Interviewer: The target is a YkuS family protein from Bacillota: MERKIAVEDGLAPVKEFLRNKGYQVVGMQSGQQVDGAVVSGMDNNMMDIQNVVIDAPVVNARGKTPQDILQELESKWLH

The starting antibody Fv, numbered sequentially along each chain, is: VH: DVQLQESGPSLVKPSQTLSLTCSVTGDSVTRRQWSWIRKFPGNRLEYMGYVSPIGRTFYNPSLKSRISITRDTSKNQYYLDLNSVTTEDTATYYCANDGLEYWGQGTLVTVSA VL: DIVLTQSPATLSVTPGNSVSLSCRASQSVDMFVHWYQQKSHESPRLLIKAASTRMSGIPSRFSGSGSGTDFTLSINSVETEDFGMYFCQQALSTPETFGGGTKLEIK

Co-folded model of the target and the binder:
Amino acid sequence: MERKIAVEDGLAPVKEFLRNKGYQVVGMQSGQQVDGAVVSGMDNNMMDIQNVVIDAPVVNARGKTPQDILQELESKWLH
Amino acid sequence: DVQLQESGPSLVKPSQTLSLTCSVTGDSVTRRQWSWIRKFPGNRLEYMGYVSPIGRTFYNPSLKSRISITRDTSKNQYYLDLNSVTTEDTATYYCANDGLEYWGQGTLVTVSA
Amino acid sequence: DIVLTQSPATLSVTPGNSVSLSCRASQSVDMFVHWYQQKSHESPRLLIKAASTRMSGIPSRFSGSGSGTDFTLSINSVETEDFGMYFCQQALSTPETFGGGTKLEIK
């Protein structure tokens, strides 16, 4: 079963990268249960996003390549 | 202080399976994506594929069903199997981590009758 | 697959002079190009990630720039230890692909 990742709409290269690696990508407002989330870090609402939409690891994309982001998600999924 | 070391045969006959081992020290084979890359004569590099921390694999479509990447967590090793090799598979093979920051020293594999 | 075209194929330079190496992608890869150095009998060494981020331990004479389709690696005041092959790699689209390399050699 493929893991599902919520990605902020402004991170199109990250969405494409994750889809190409075989992950299901959804928007932050989908209301779906996800295995992880990627946010831009341009907004200070990280806690609100976790409390409302996502009970899963959250990765800040600021200053990171898509590969860095995936590495961080995969690491967090291990514990 | 991550170190990677390739090992395996230097000569493989056409139609056989090329099998290589990467031994990892300084990190766990389960904590990162671990990659195989090869360099052909003439300096052409090809990204072959990886195994992810959660056990998923990605293979370059150019290698199709010929490639398999697996791991053994107890030995902290991961492996490349490339089936049905031809002389076009002659290359130096490298193992590397997910960001290609750490590379093994490379091992030349010649495919020759 | 995204094709990366590196030019020139060979670049002859006298130590102390500055050079620029070009990498052009067949379609946009945003800023996700990496640069590697490979000296004779050595493994590739990551110099620059994401177009412009110099890796720890890499001399400041190396710098990278570009986005979209056109990328440049610059080496200010080339030193004798810098001679060898330089490769670019795109890391946005799967499969990740490499350029054909530029050989930097002593003039």

Designer: The structures and every effect on binding discussed here come from computation, not measurement.

Interviewer: VH Ser52, in CDR-H2, grazes the target's Glu74. Does the S52G mutant hold on more tightly?

Designer: Seemingly not; its predicted grip loosens, and no reliable pose emerges. Glycine may leave the loop too flexible.

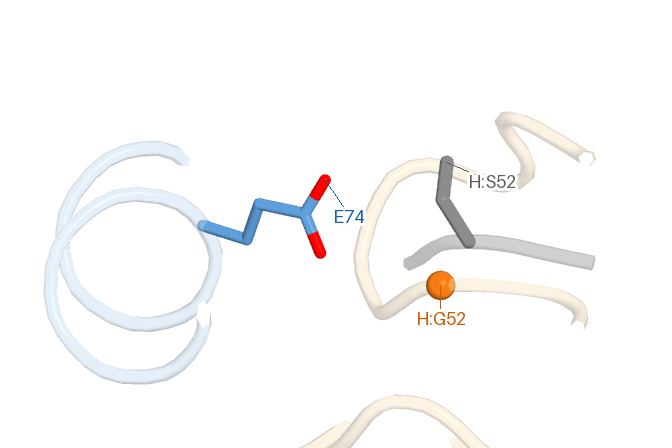
VH S52G beside target Glu74, with the old side chain gray, the new one orange and target residues blue. Throughout, dashed lines are the polar contacts of just the one model drawn; the text goes by what most predictions agree on, which may be fewer bonds.

Interviewer: VL Leu92, in CDR-L3, rests on target Pro13. Will L92V let the binder engage more strongly?

Designer: No, about as strongly, by prediction. Valine only brushes target Pro13, Phe17, Asn20 and Pro66, while VH Phe58 gains contact with target Lys21, perhaps compensating. Leucine stays.

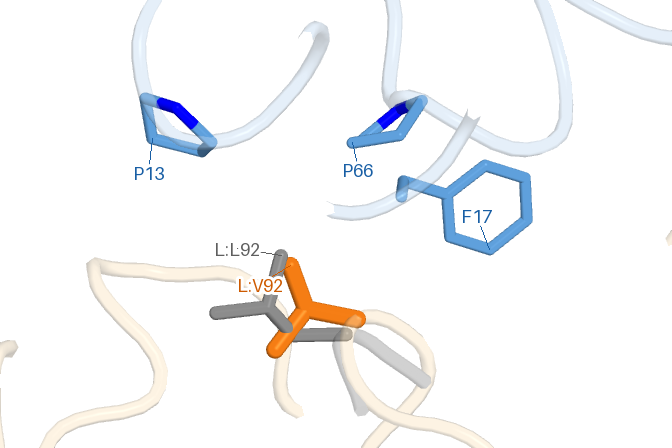
VL L92V near target Pro13, Phe17 and Pro66.

Interviewer: VH Pro53 lies against target Glu74 and Leu78, and VH Ile54 against target Arg3 and Trp77. Can I order P53H+I54F without worrying about losing binding?

Designer: No, predicted binding drops sharply, and the placement becomes uncertain. Two adjacent aromatic rings may crowd the target's helix, though neither can be blamed individually.

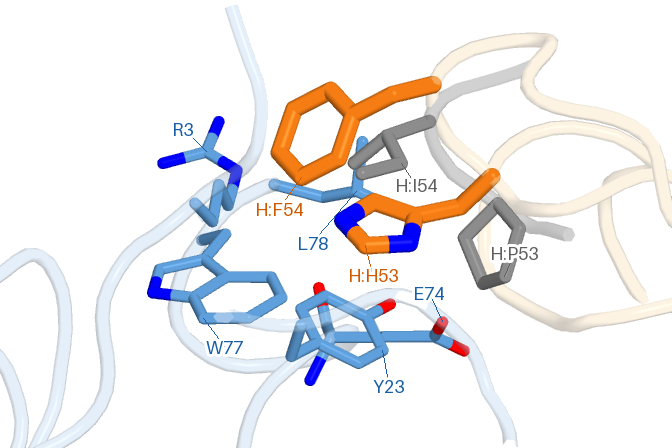
VH P53H+I54F with target Arg3, Tyr23, Glu74, Trp77 and Leu78.

Interviewer: VH Thr30, in CDR-H1, skims target Leu78, and VH Asp98, in CDR-H3, meets target Gln71. Is the T30Y+D98Y mutant a weaker or stronger partner?

Designer: Stronger, it appears in the model, and it becomes the working design. VH Tyr30 settles against target Leu78 and VH Tyr98 against target Gln67. VL His34 replaces VH Gln33 in hydrogen bonding to that glutamine, and VH Gln33 takes over target Gln71 from VH Arg31 and Arg32. The rings probably bury more surface, but their contributions can't be separated.

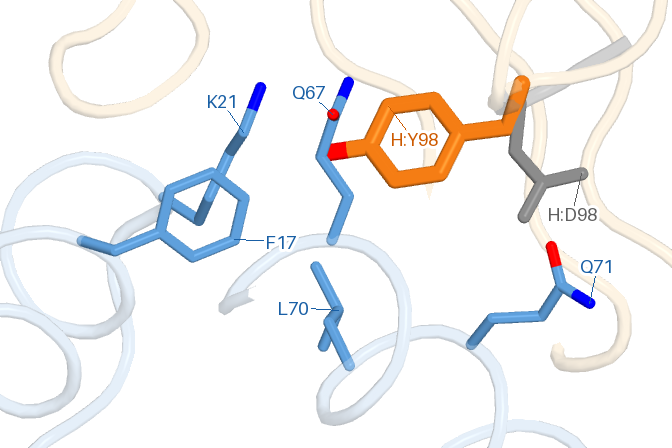
VH D98Y with target Phe17, Lys21, Gln67, Leu70 and Gln71.

Interviewer: VH Arg56, in CDR-H2, forms a salt bridge with target Glu2 and hydrogen bonds to target Tyr23 and the Lys21 backbone. Does R56K hold on more tightly?

Designer: Seemingly not; its predicted grip stays similar. Lysine loses the bond to target Tyr23 but still leans on it and keeps the other two links, so either positive side chain seems adequate. Arginine stays.

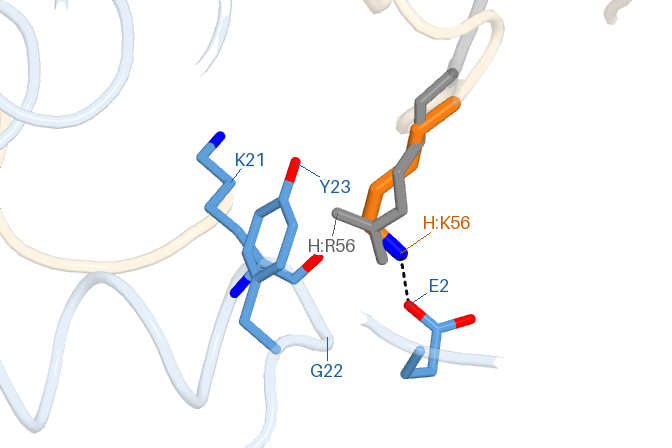
VH R56K with target Glu2, Lys21, Gly22 and Tyr23.

Interviewer: VH Pro53 touches target Glu74, and VL His34, in CDR-L1, bonds to target Gln67. Will VH P53I + VL H34G strengthen engagement?

Designer: No, the model has it engaging far less strongly, without a trustworthy pose. Removing proline's rigidity, histidine's hydrogen bond or both could be responsible.

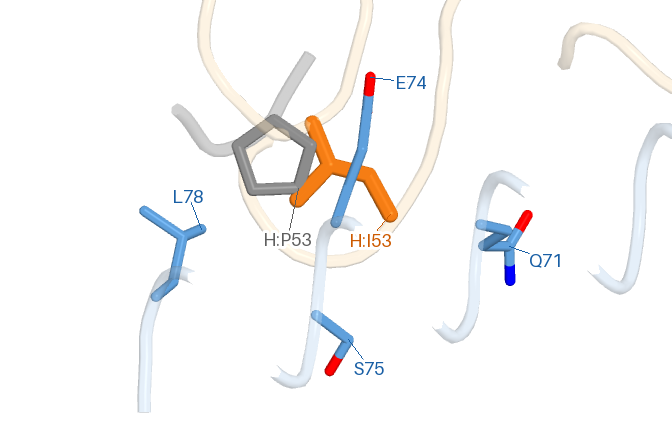
VH P53I with target Gln71, Glu74, Ser75 and Leu78.

Interviewer: VH Tyr98 sits against target Gln67. Can I order Y98I without risking binding?

Designer: No, binding is expected to drop. Isoleucine touches target Gln67 and Gln71, but the hydrogen bonds from VH Gln33 to the Gln71 backbone and VL His34 to Gln67 disappear, as does VL Ala91's contact with Gln67. The ring may hold its neighbors in position.

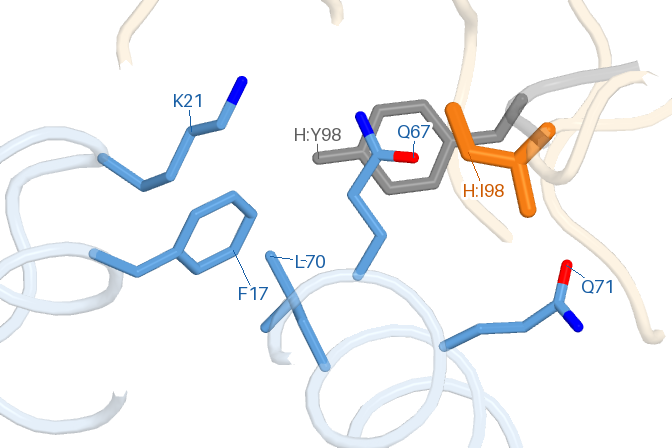
VH Y98I with target Phe17, Lys21, Gln67, Leu70 and Gln71.

Interviewer: VH Arg56 still pairs with target Glu2, while VH Gly99, in CDR-H3, makes no lasting contact. Is R56K+G99L a weaker or stronger partner?

Designer: Stronger, the prediction says, so both mutations join the working design. VH Lys56 keeps the salt bridge, and VH Leu99 lies across target Gln67 and Gln71. Since R56K alone changed little, leucine probably supplies the gain by filling empty space.

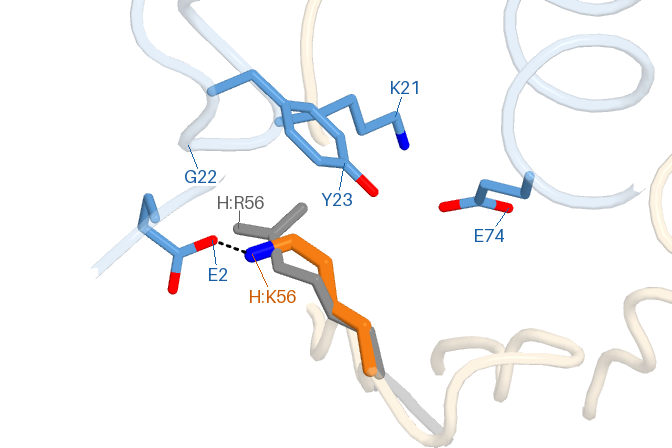
VH R56K with target Glu2, Lys21, Gly22, Tyr23 and Glu74.

Interviewer: VH Ser52 grazes target Glu74, and VL Thr94, in CDR-L3, hydrogen bonds to target Lys21. Does VH S52Y + VL T94A hold on more tightly?

Designer: Seemingly not; its modelled grip loosens greatly, and the docking is unreliable. Tyrosine may be too bulky, and alanine lacks threonine's bonding hydroxyl. Either could matter.

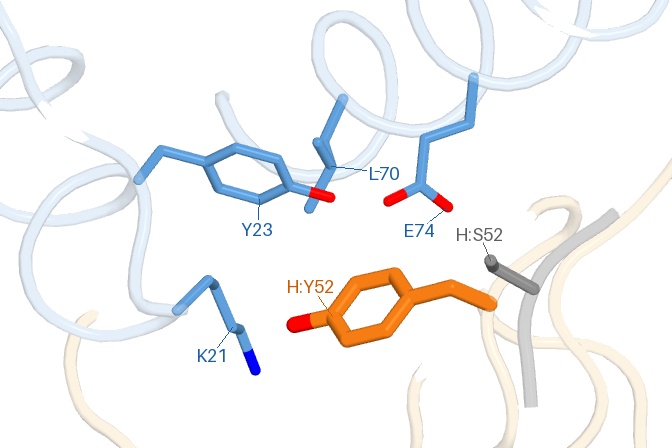
VH S52Y with target Lys21, Tyr23, Leu70 and Glu74.

Interviewer: VH Pro53 still touches target Glu74. Will P53I alone let the binder engage more strongly?

Designer: No, less strongly, by prediction. Isoleucine touches target Glu74 and Leu78 and adds a backbone hydrogen bond to Glu74, while VH Arg31 loses target Leu78. Those contacts don't clearly explain the decline; proline may preset the loop's shape.

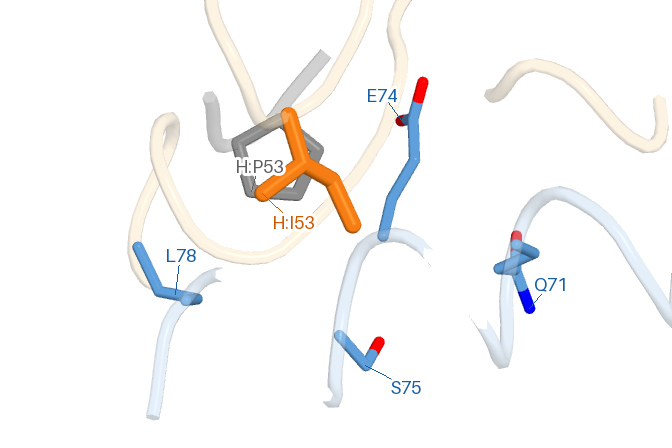
VH P53I with target Gln71, Glu74, Ser75 and Leu78.

Interviewer: VL His34 bonds to target Gln67, and VL Thr94 to target Lys21. Can I order H34S+T94E without losing binding?

Designer: No, a large drop is predicted. VL Glu94 forms a salt bridge with target Lys21, but VL Ser34 makes no stable contact, and VH Phe58 loses that lysine. Serine may be too short, or glutamate may crowd a charge already paired with VL Glu96.

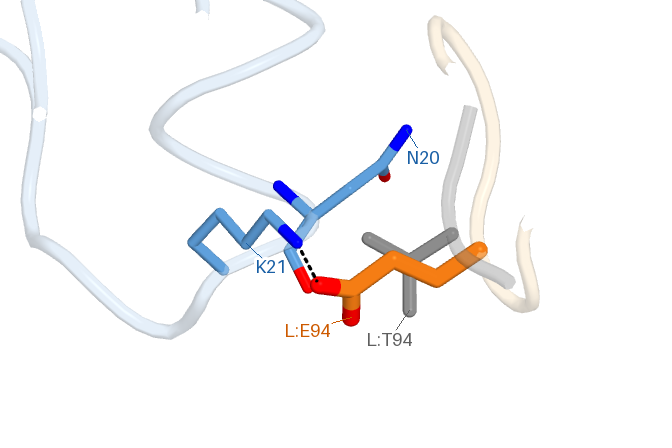
VL T94E with target Asn20 and Lys21.

Interviewer: VH Tyr98 and VL Ala91, in CDR-L3, both touch target Gln67. Is VH Y98L + VL A91Q a weaker or stronger partner?

Designer: Weaker, it appears from the model. VH Leu98 reaches target Gln67 and Leu70, and VL Gln91 hydrogen bonds to Gln67. However, VL His34 loses its bond there, and VH Arg31 leaves target Leu78. Either mutation might disturb the fit.

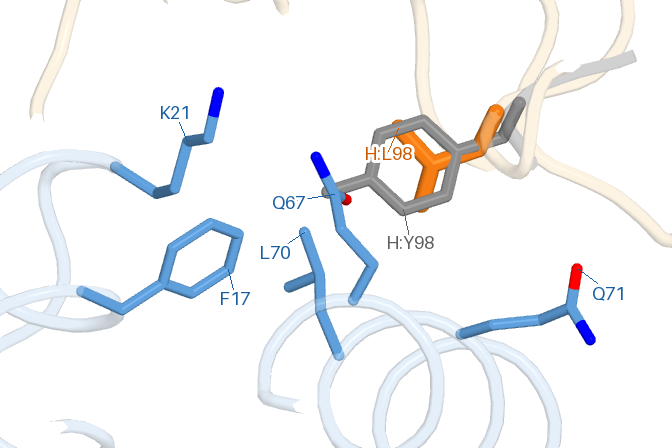
VH Y98L with target Phe17, Lys21, Gln67, Leu70 and Gln71.

Interviewer: VH Ser52 skims target Glu74, and framework residue VL Lys49 forms a salt bridge with target Asp68. Does VH S52N + VL K49Y hold on more tightly?

Designer: Seemingly not; its predicted grip is much looser, with no dependable pose. Tyrosine cannot supply lysine's charge, and asparagine may fit poorly where serine sat.

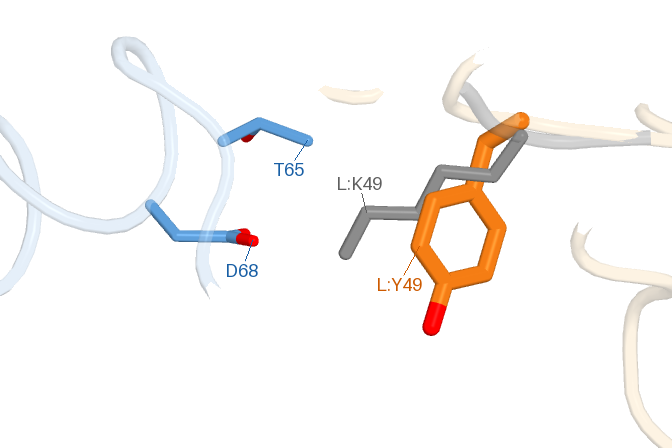
VL K49Y, overlaid on the earlier design's pose, with target Thr65 and Asp68.

Interviewer: VH Tyr30 covers target Leu78, and VH Ser52 remains beside target Glu74. Will Y30N+S52K strengthen engagement?

Designer: No, it is predicted to engage far less strongly, and its position is uncertain. Asparagine offers leucine little nonpolar surface, and lysine may lack room despite the nearby negative charge.

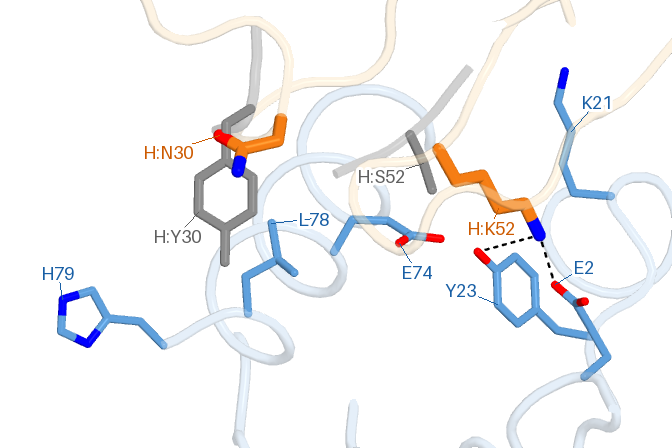
VH Y30N+S52K with target Glu2, Lys21, Tyr23, Glu74, Leu78 and His79.

Interviewer: VH Gln33, in CDR-H1, hydrogen bonds to target Glu74 and the Gln71 backbone. Can I order Q33M without worrying about binding?

Designer: Yes, predicted binding improves, and this becomes the working design. Methionine gives up those bonds but nestles against target Leu70, Gln71 and Glu74. VH Ser52 and the VH Ile54 backbone now bond to Glu74, though VL Phe32 loses target Pro13. A flexible nonpolar chain probably suits the leucine while freeing the glutamate for CDR-H2.

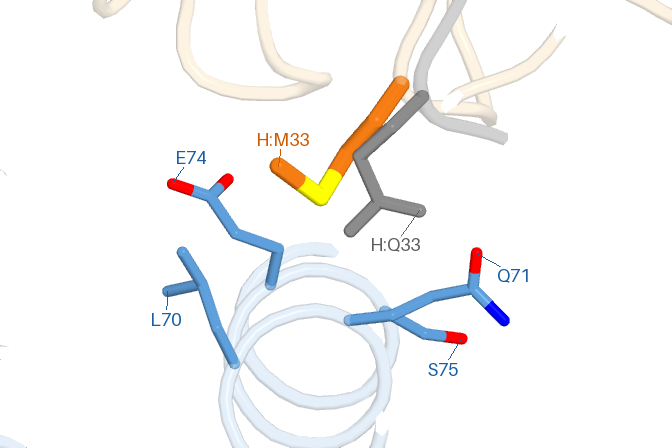
VH Q33M with target Leu70, Gln71, Glu74 and Ser75.

Interviewer: VH Tyr98 still rests on target Gln67. Is the Y98N mutant a weaker or stronger partner?

Designer: Weaker, by prediction. Asparagine hardly reaches that glutamine. Despite new backbone hydrogen bonds elsewhere, VL His34 loses target Gln67, VH Leu99 loses target Gln71, and VH Met33 loses target Glu74. Again, the ring seems to support its neighbors.

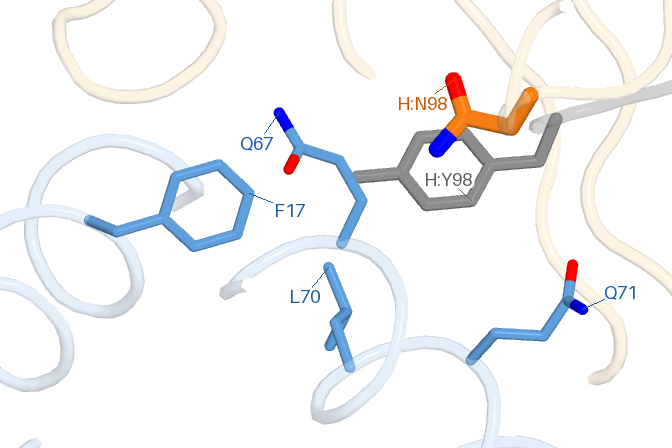
VH Y98N with target Phe17, Gln67, Leu70 and Gln71.

Interviewer: Which design is best overall?

Designer: The one carrying VH T30Y+Q33M+R56K+D98Y+G99L, with VL unchanged. Its interface is confidently modelled, and its predicted binding is far better than the start's: VH: DVQLQESGPSLVKPSQTLSLTCSVTGDSVYRRMWSWIRKFPGNRLEYMGYVSPIGKTFYNPSLKSRISITRDTSKNQYYLDLNSVTTEDTATYYCANYLLEYWGQGTLVTVSA VL: DIVLTQSPATLSVTPGNSVSLSCRASQSVDMFVHWYQQKSHESPRLLIKAASTRMSGIPSRFSGSGSGTDFTLSINSVETEDFGMYFCQQALSTPETFGGGTKLEIK

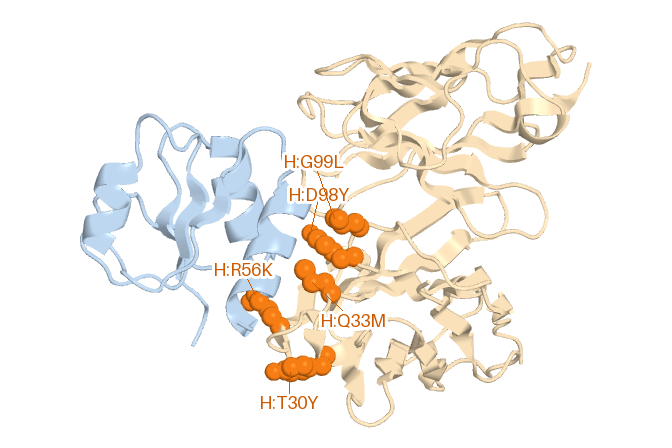
The final complex, with the target pale blue, the binder pale orange and side chains that differ from the start as orange spheres.

Interviewer: What does this target want from a binder?

Designer: The predictions favor aromatic and nonpolar cover along the target's helix from Gln67 to Leu78: tyrosine at VH 98, leucine at VH 99 and methionine at VH 33. Tyrosine at VH 30 fits that picture, though it is never changed alone. Around target Glu74, they favor VH Ser52, Pro53 and Ile54, a small hydroxyl beside a rigid turn and a branched nonpolar chain.

Polar partners complete the interface: lysine or arginine at VH 56 for target Glu2, VL Lys49 for target Asp68, VL His34 for target Gln67, and VL Thr94 and Glu96 for target Lys21. Evidence for those VL residues comes only from contacts and paired mutations.

The predictions argue against swapping VH Ser52 for glycine or, less certainly, anything larger, and against replacing VH Pro53 or shrinking VH Tyr98. An added hydrogen bond or salt bridge is no assurance of better predicted binding when neighboring contacts are lost.